Side-chain replacements in an antibody Fv against a Sinorhizobium DUF6950 protein

This site on a DUF6950 family protein from Sinorhizobium mixed greasy and polar chemistry. Aromatic and aliphatic side chains lay among serines, threonines and arginines, so a binder had to cover nonpolar surface without leaving polar groups short of partners. All structures and binding effects described here were computational predictions, not measurements.

Target: MRETLAQFIAANSAMPWTPGGAVDCCLALAEWAIWLGYPDPAAHLRGAYEPGQGQLDILARYGGALPLVASCAAAIGGRPVAVPEIGNIGVVGSARNPLRQFGVIHDGHSWLTRTPTGWTTVSAKALGIWKI

Starting Fv: VH: QVQLQHSGGGLEQPGGSLRISCAASGFDFSDSQMSWVRQAPGKGLQWVSTIKGRGGTTHYADSVRGRFTVSRDTSKNMVYLQMNSLRVEDTALYYCVKLDIFDDFWGQGTLVTVSS VL: DIQMTQSPATLSVSPGETVTLSCRASQSLYDFYAWYRHKAGQAPMILVSGINLLDSGAPARFSGSGYGTEFTLTITSLQSEDFAVYYCLQILADPYTFGQGTKVEVK

Co-folded model of the target and the binder:
């Protein structure tokens, strides 16, 4: 798991930041699922929103990143867990503000999130965690 | 709740040294990026230094590199700024800041005055 | 480092007016920017963020827009507490850098 996650992070960091297309903070979790051999759980989201305001609108429509990621995780048989392990996907941020939620992958020590410059660690409350 | 409490500060002479400190609580300090931002009298906000979490790399503004050292003590949830070879232009209100893409928390600031 | 350039340097306006402040970045930030209000004697207060992941207690009269290299902050119906200095900040890459500030002062 540690080696395959490291290979994914390196390959994914080279992909262009394209919210609603190939990569954003939540679509990067779908890319990780694809890397692990799952069918694309976010196929219905690609091309469905534009960067910036469109991304905020889609998050508002779903009630934030938490329900969005939860539905995608369920579609590939992901199961909720309470304690994160390496390779688990998650959502961190505010339970009360759905626009302050962000998709993450656990590296065994910290939550990682995808930004335009690659992957960075984040220190925020985990709202949901799934093993896939 | 996040709290950032400053200590240290005060008056020093040019060429002198001073350490300012920031006590952090209410978040996972060991993974957090912490920054120092200052404002000199009549000037804008200036980024001074950043220390990353987890084996923390450090970054410095050109104006302080080689003179200032940012450090942390994870066991005490403390961030420090050691300021050596102080100059009059280092006179400023220094803020400890937890700022990343998720968070924006500022301490109250501590004043450092450098004058002869 | 990413350069942040604000305009105007100073803006003289009356209470109740609507104003727009501008910020330009030396490279694309996408929407990884924030705006701050800084009143003398207080810590800077975040007003808006393009990625909306930062908690803001700011009043609804503040709105930000922009993607790429150009960003604006709009303040509708200026209040007495809004006569202050405003900073844009890039939060894309280390070190995070501020613009030089725009002073909003009473006419």
């Amino acid at each position: 798991m540690r080696e395959t996650l490291a290979q994914f992070i390196a390959a994914n960091s080279a992909m262009p930041w394209t919210p609603g297309g190939a990569v954003d903070c939540c679509l990067a979790l779908a890319e990780w699922a694809i890397w692990l051999g799952y069918p694309d759980p976010a196929a219905h989201l690609r091309g469905a929103y534009e960067p910036g305001q469109g991304q905020l609108d889609i998050l508002a429509r779903y009630g934030g990143a938490l329900p969005l990621v939860a539905s995608c995780a369920a579609a590939i048989g992901g199961r909720p867990v309470a304690v994160p392990e390496i390779g688990n996907i998650g959502v961190v941020g505010s339970a009360r503000n759905p626009l302050r939620q962000f998709g993450v992958i656990h590296d065994g020590h910290s939550w990682l999130t995808r930004t335009p410059t690659g992957w960075t660690t984040v220190s925020a409350k985990a709202l949901g965690i799934w093993k896939i | 709740q996040v709290q950032l409490q400053h200590s240290g500060g005060g008056l020093e002479q040019p060429g002198g040294s001073l350490r300012i400190s920031c006590a952090a609580s209410g978040f996972d300090f060991s993974d957090s990026q912490m920054s120092w931002v200052r404002q000199a009298p009549g000037k804008g906000l200036q980024w001074v230094s950043t220390i990353k979490g987890r084996g923390g790399t450090t970054h410095y503004a050109d104006s302080v590199r080689g003179r200032f050292t940012v450090s942390r003590d994870t066991s005490k949830n403390m961030v420090y700024l050691q300021m050596n070879s102080l100059r009059v232009e280092d006179t400023a209100l220094y803020y400890c800041v937890k700022l990343d893409i998720f968070d924006d928390f500022w301490g109250q600031g501590t004043l450092v005055t450098v004058s002869s | 480092d990413i350069q942040m350039t604000q305009s105007p340097a100073t803006l003289s306006v009356s209470p109740g007016e609507t104003v727009t402040l501008s910020c330009r970045a030396s490279q694309s930030l996408y929407d990884f920017y924030a705006w701050y209000r800084h009143k003398a004697g207080q810590a800077p207060m975040i007003l808006v963020s393009g990625i909306n992941l930062l908690d803001s207690g700011a009043p609804a009269r503040f709105s930000g827009s922009g993607y790429g290299t150009e960003f604006t902050l709009t303040i509708t119906s200026l209040q007495s507490e809004d006569f202050a200095v405003y900073y844009c900040l890039q939060i894309l890459a280390d070190p995070y850098t501020f613009g030089q500030g725009t002073k909003v002062e009473v006419k």

Numbering is sequential along each chain. H: and L: mark the antibody's heavy and light chains, and unprefixed residues belong to the target. Each step was compared with the working design, the best so far, and its replacements were carried forward only where stated.

Following L:Leu53Ile and L:Leu54Lys, predicted binding was essentially unaltered. In CDR-L2, L:Leu53 had packed against Arg100 and Phe102 and made a backbone hydrogen bond to Arg100. Isoleucine retained only the Phe102 contact, but L:Lys54 supplied a backbone bond to Arg100, perhaps compensating.

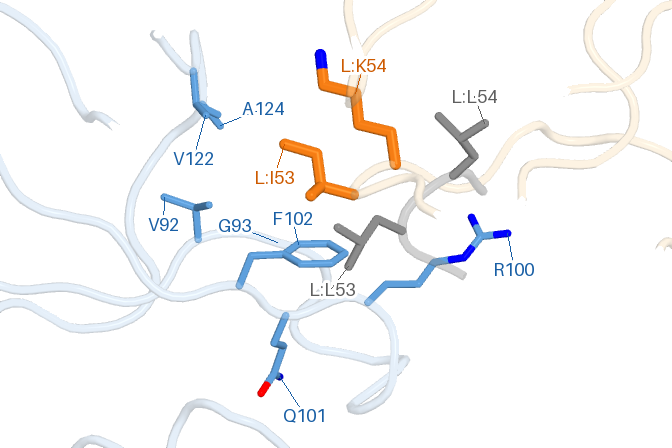
L:Leu53Ile and L:Leu54Lys near Arg100 and Phe102, with old side chains gray, new ones orange and target residues blue. These views use one predicted model apiece and draw its polar contacts as dashes; the text counts only contacts that most of the models share.

The variant with H:Ser30Gly and L:Leu53Ala was predicted to bind about as well as the working design. Neither residue at H:30 touched the target consistently. Alanine still met Arg100 but lost the backbone bond and Phe102, suggesting that the leucine had contributed little.

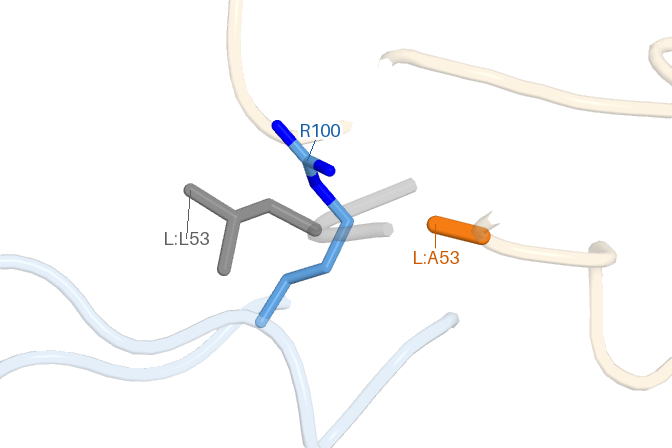
L:Leu53Ala beside Arg100, with the old binder laid onto the new pose.

The complex bearing H:Asp31Asn and L:Leu53Phe was predicted to be tighter, and both were carried forward. In CDR-H1, asparagine preserved the hydrogen bond to Ser110 while removing a charge. The phenylalanine lay against Asn97, Leu99 and Arg100, and L:Asp55 gained a salt bridge to Arg96. A broad ring plausibly suited this loop, although neither replacement was tested alone.

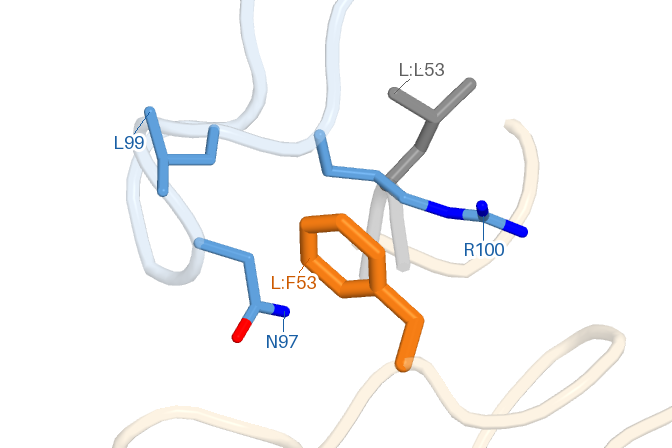
L:Leu53Phe with Asn97, Leu99 and Arg100, the old binder overlaid on the new pose.

Following H:Phe102Val and H:Asp104Glu in CDR-H3, predicted binding was enhanced, and both joined the working design. H:Phe102 had by then rested on Arg100, whereas valine settled among Ser94, Phe102, Val122 and Ala124. Glutamate kept aspartate's backbone bond and salt bridge to Arg96. H:Lys98 and H:Ile101 also gained hydrogen bonds, so the smaller side chain may have let the whole loop sit better.

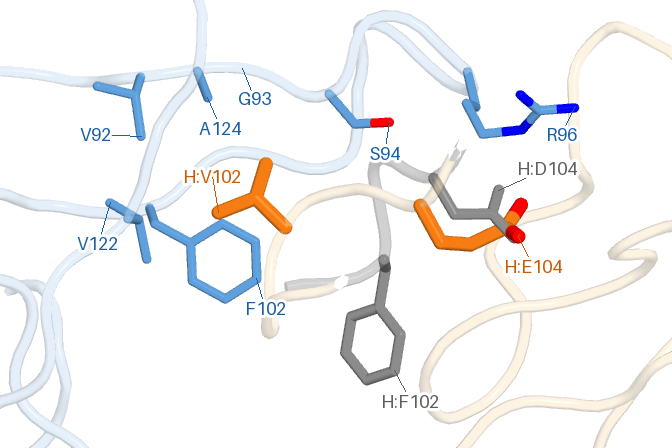
H:Phe102Val and H:Asp104Glu near Ser94, Arg96, Phe102 and Val122, the old binder overlaid on the new pose.

For H:Asn31Gln with H:Glu104Tyr, the computed effect was negligible. Glutamine held Ser110 but lost asparagine's bond to the His109 backbone, and tyrosine gave up both links to Arg96. New polar contacts elsewhere, from H:Arg54 to Asp107 and L:Ser49 to Arg100, may have offset these losses.

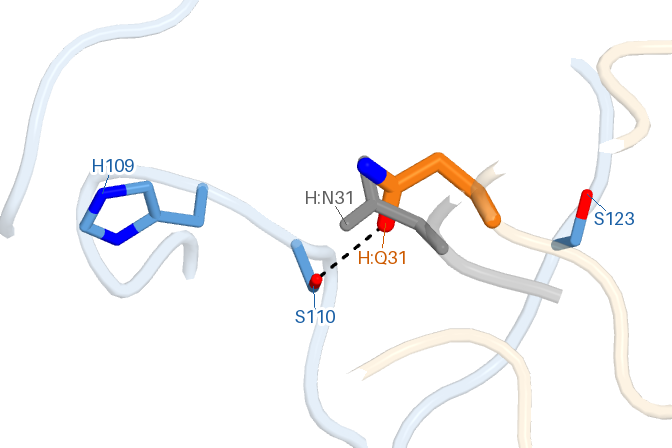
H:Asn31Gln near His109, Ser110 and Ser123.

With L:Phe32Trp and L:Gly50Ser, the modelled complex was looser. Tryptophan kept the CDR-L1 contacts with Trp17, Thr115 and Pro116 and added Phe102, while serine bonded to Arg100. However, CDR-H3 lost contacts with Ser123, Thr113 and Arg96. The added bulk may have disturbed that loop.

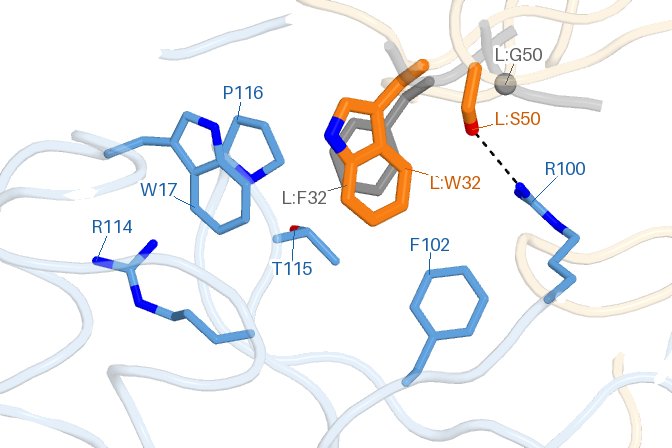
L:Phe32Trp and L:Gly50Ser near Trp17, Arg100, Phe102 and Pro116.

Following H:Asp103Leu and L:Tyr30Phe, predicted binding was reduced. The CDR-H3 aspartate had hydrogen-bonded to Ser94 and the Ala95 backbone and packed along that loop to Arg96. Leucine, whose side chain cannot accept hydrogen bonds, only leaned on Ala124. L:Phe30 preserved the packing on Trp17 and Pro116, making the missing carboxylate the likelier cause.

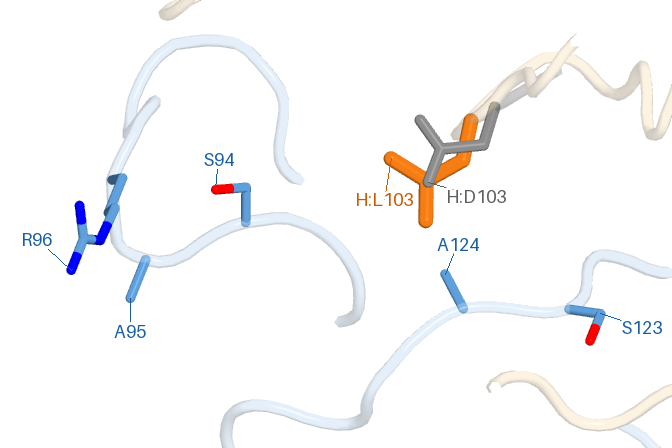
H:Asp103Leu near Ser94, Ala95, Arg96 and Ala124.

The L:Phe32Ile and L:Asp55Ser pair made little predicted difference. Isoleucine kept Pro116 but lost Trp17 and Thr115, and serine forfeited the Arg96 salt bridge. L:Ser49 gained a bond to Arg100, but the contacts did not readily explain such tolerance.

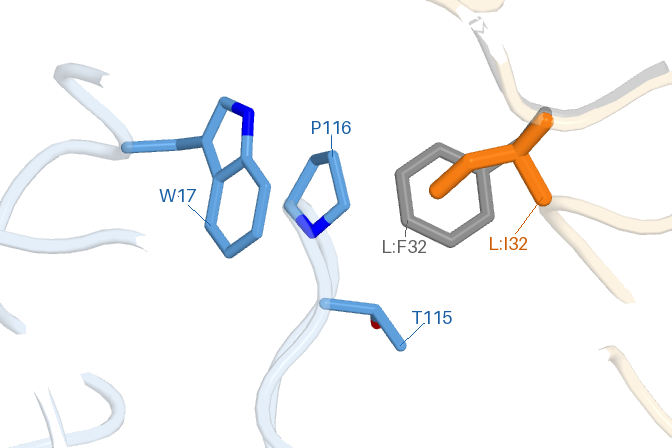
L:Phe32Ile beside Trp17, Thr115 and Pro116.

The complex with L:Phe53Tyr and L:Asp55Ala was expected to be about as tight as before. Tyrosine covered the same residues as phenylalanine, which by then included Leu56. Alanine only grazed Arg96 and Asn97, again suggesting that the salt bridge was dispensable, perhaps because water competes well for such charges.

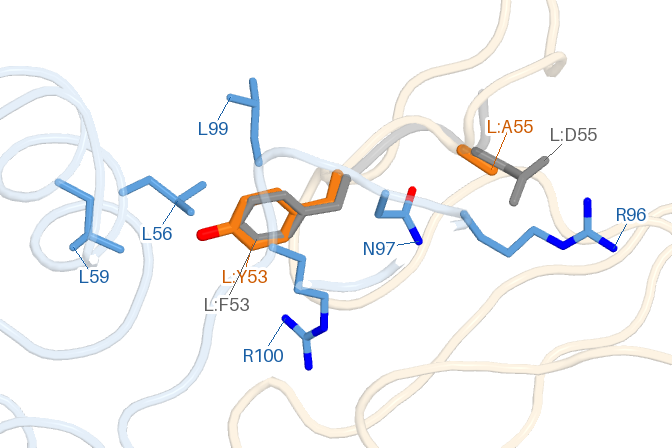
L:Phe53Tyr and L:Asp55Ala near Leu56, Arg96, Asn97, Leu99 and Arg100.

Following H:Asp28Asn and L:Tyr30Leu, computed binding weakened. Both residues at H:28 merely brushed Ser123. Leucine kept Pro116 but shifted from Trp17 to Thr18 and Pro19, and L:Phe32 lost Trp17 too. Losing both contacts with that indole was a plausible cause.

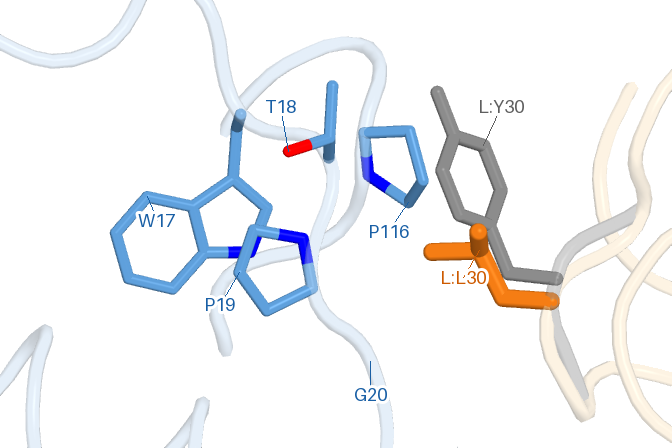
L:Tyr30Leu near Trp17, Thr18, Pro19 and Pro116.

The variant with H:Gly53Pro and H:Asp100His was predicted to be beneficial and became the working design. In CDR-H2, proline packed on Thr121 where glycine had made no lasting contact, and it may have stiffened the loop. In CDR-H3, histidine traded aspartate's contacts with Val122 and the Ser123 backbone for packing and hydrogen bonding at Thr120. Both suited a threonine-rich strand, which offers methyl groups alongside hydroxyls, but their contributions could not be separated.

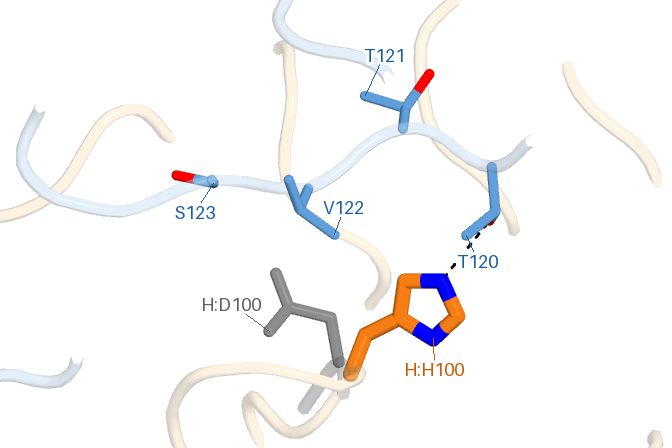
H:Asp100His beside Thr120, Thr121, Val122 and Ser123.

With H:His100Trp and L:Ile51Leu, the predicted complex loosened. Tryptophan lost Thr120 and found no stable partner, possibly because it was too large. In CDR-L2, leucine kept Gly52 and Leu56 and added Gln55, but neighbouring residues lost packing on Arg96, Asn97 and Arg100. Either replacement could have been responsible.

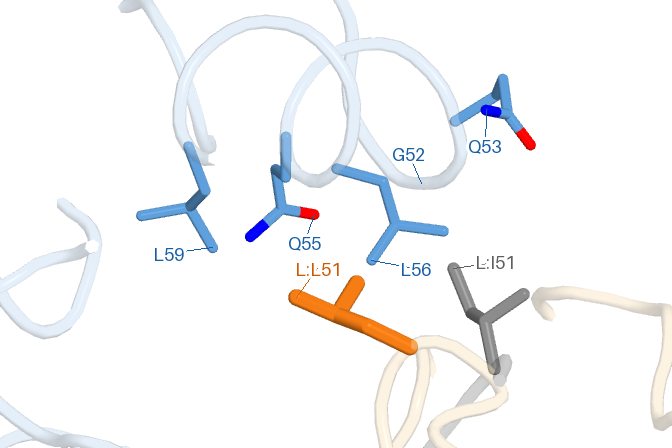
L:Ile51Leu near Gly52, Gln55 and Leu56.

Following H:Asp28Ser and L:Asp55Val, predicted binding hardly changed. H:28 remained at the fringe, near Ser123. Valine packed on Arg96 and Asn97 without a salt bridge, while H:Glu104 formed one with Arg96, perhaps standing in for the aspartate.

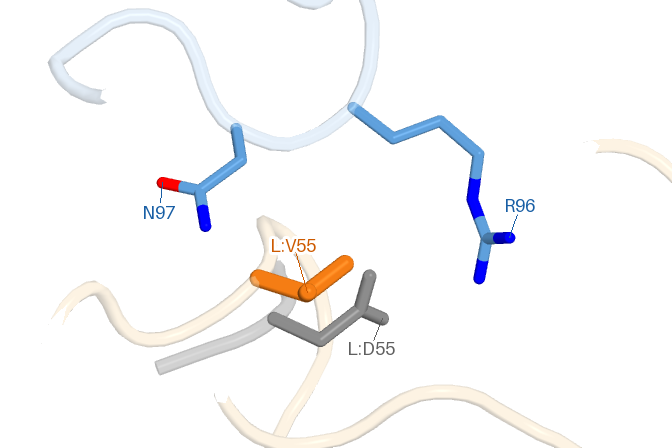
L:Asp55Val beside Arg96 and Asn97.

The computed verdict on H:Asp103Leu with L:Phe32Tyr was strongly detrimental. Leucine again abandoned Ser94 and Ala95, and H:Asn31 and H:Lys98 lost their bonds to the target's backbone. Tyrosine kept Thr115 and Pro116 but lost Trp17. Since isoleucine had lost that contact without a predicted penalty, the leucine was the stronger suspect, though the added hydroxyl may have contributed.

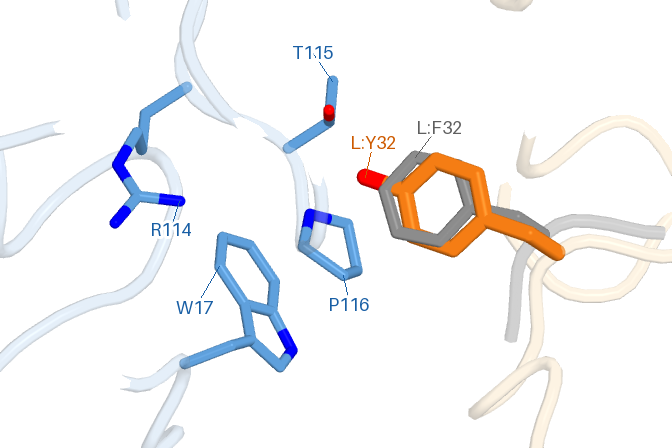
L:Phe32Tyr near Trp17, Thr115 and Pro116.

The complex bearing H:Ser32Leu and L:Asp55Trp was predicted to be much looser. Leucine removed the CDR-H1 hydrogen bond to Ser123. Tryptophan replaced the salt bridge with packing on Arg96, Asn97 and Arg100, while L:Ser49 and L:Ser56 lost contacts. As smaller neutral residues had been tolerated at L:55, crowding there or the loss of the serine's bond was a likelier cause than the missing charge.

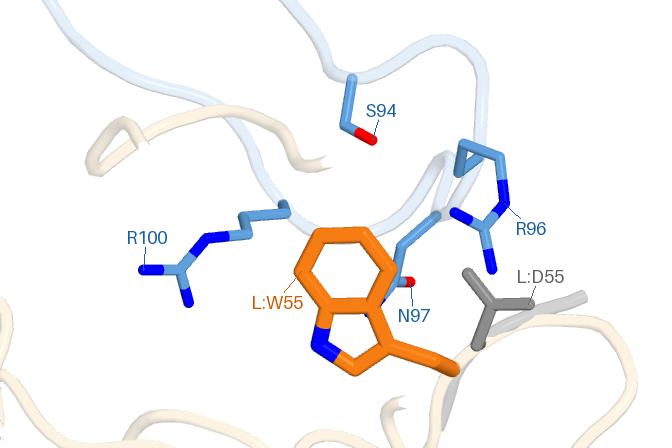
L:Asp55Trp near Arg96, Asn97 and Arg100.

The best design overall combined H:Asp31Asn, H:Gly53Pro, H:Asp100His, H:Phe102Val, H:Asp104Glu and L:Leu53Phe. It was predicted to bind far better than the starting Fv, with a confidently modelled interface.

Final Fv: VH: QVQLQHSGGGLEQPGGSLRISCAASGFDFSNSQMSWVRQAPGKGLQWVSTIKPRGGTTHYADSVRGRFTVSRDTSKNMVYLQMNSLRVEDTALYYCVKLHIVDEFWGQGTLVTVSS VL: DIQMTQSPATLSVSPGETVTLSCRASQSLYDFYAWYRHKAGQAPMILVSGINFLDSGAPARFSGSGYGTEFTLTITSLQSEDFAVYYCLQILADPYTFGQGTKVEVK

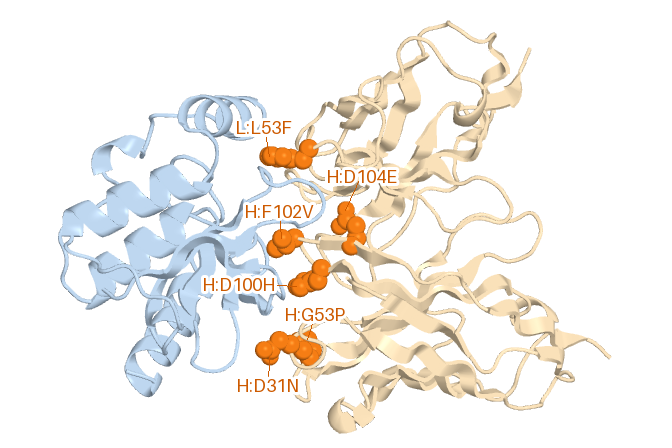
The final complex, with the target pale blue, the binder pale orange and side chains that differ from the start as orange spheres.

The predictions favored a close-fitting CDR-H3: histidine at H:100 against Thr120, a compact hydrophobic residue at H:102 among Phe102, Val122 and Ala124, and aspartate at H:103 bonding to Ser94 and Ala95. Around it, the favored design placed small polar residues at H:31 and H:32, proline at H:53 against Thr121, phenylalanine or tyrosine at L:53 across Leu56, Leu99 and Arg100, and rings at L:30 and L:32 against Trp17 and Pro116, though isoleucine was tolerated at L:32. Charge appeared optional at H:28, H:104 and L:55. Because replacements came in pairs, the warnings were inferences, but the predictions disfavored leucine at H:103, H:32 or L:30, tryptophan at H:100 or L:55, and anything larger than phenylalanine at L:32.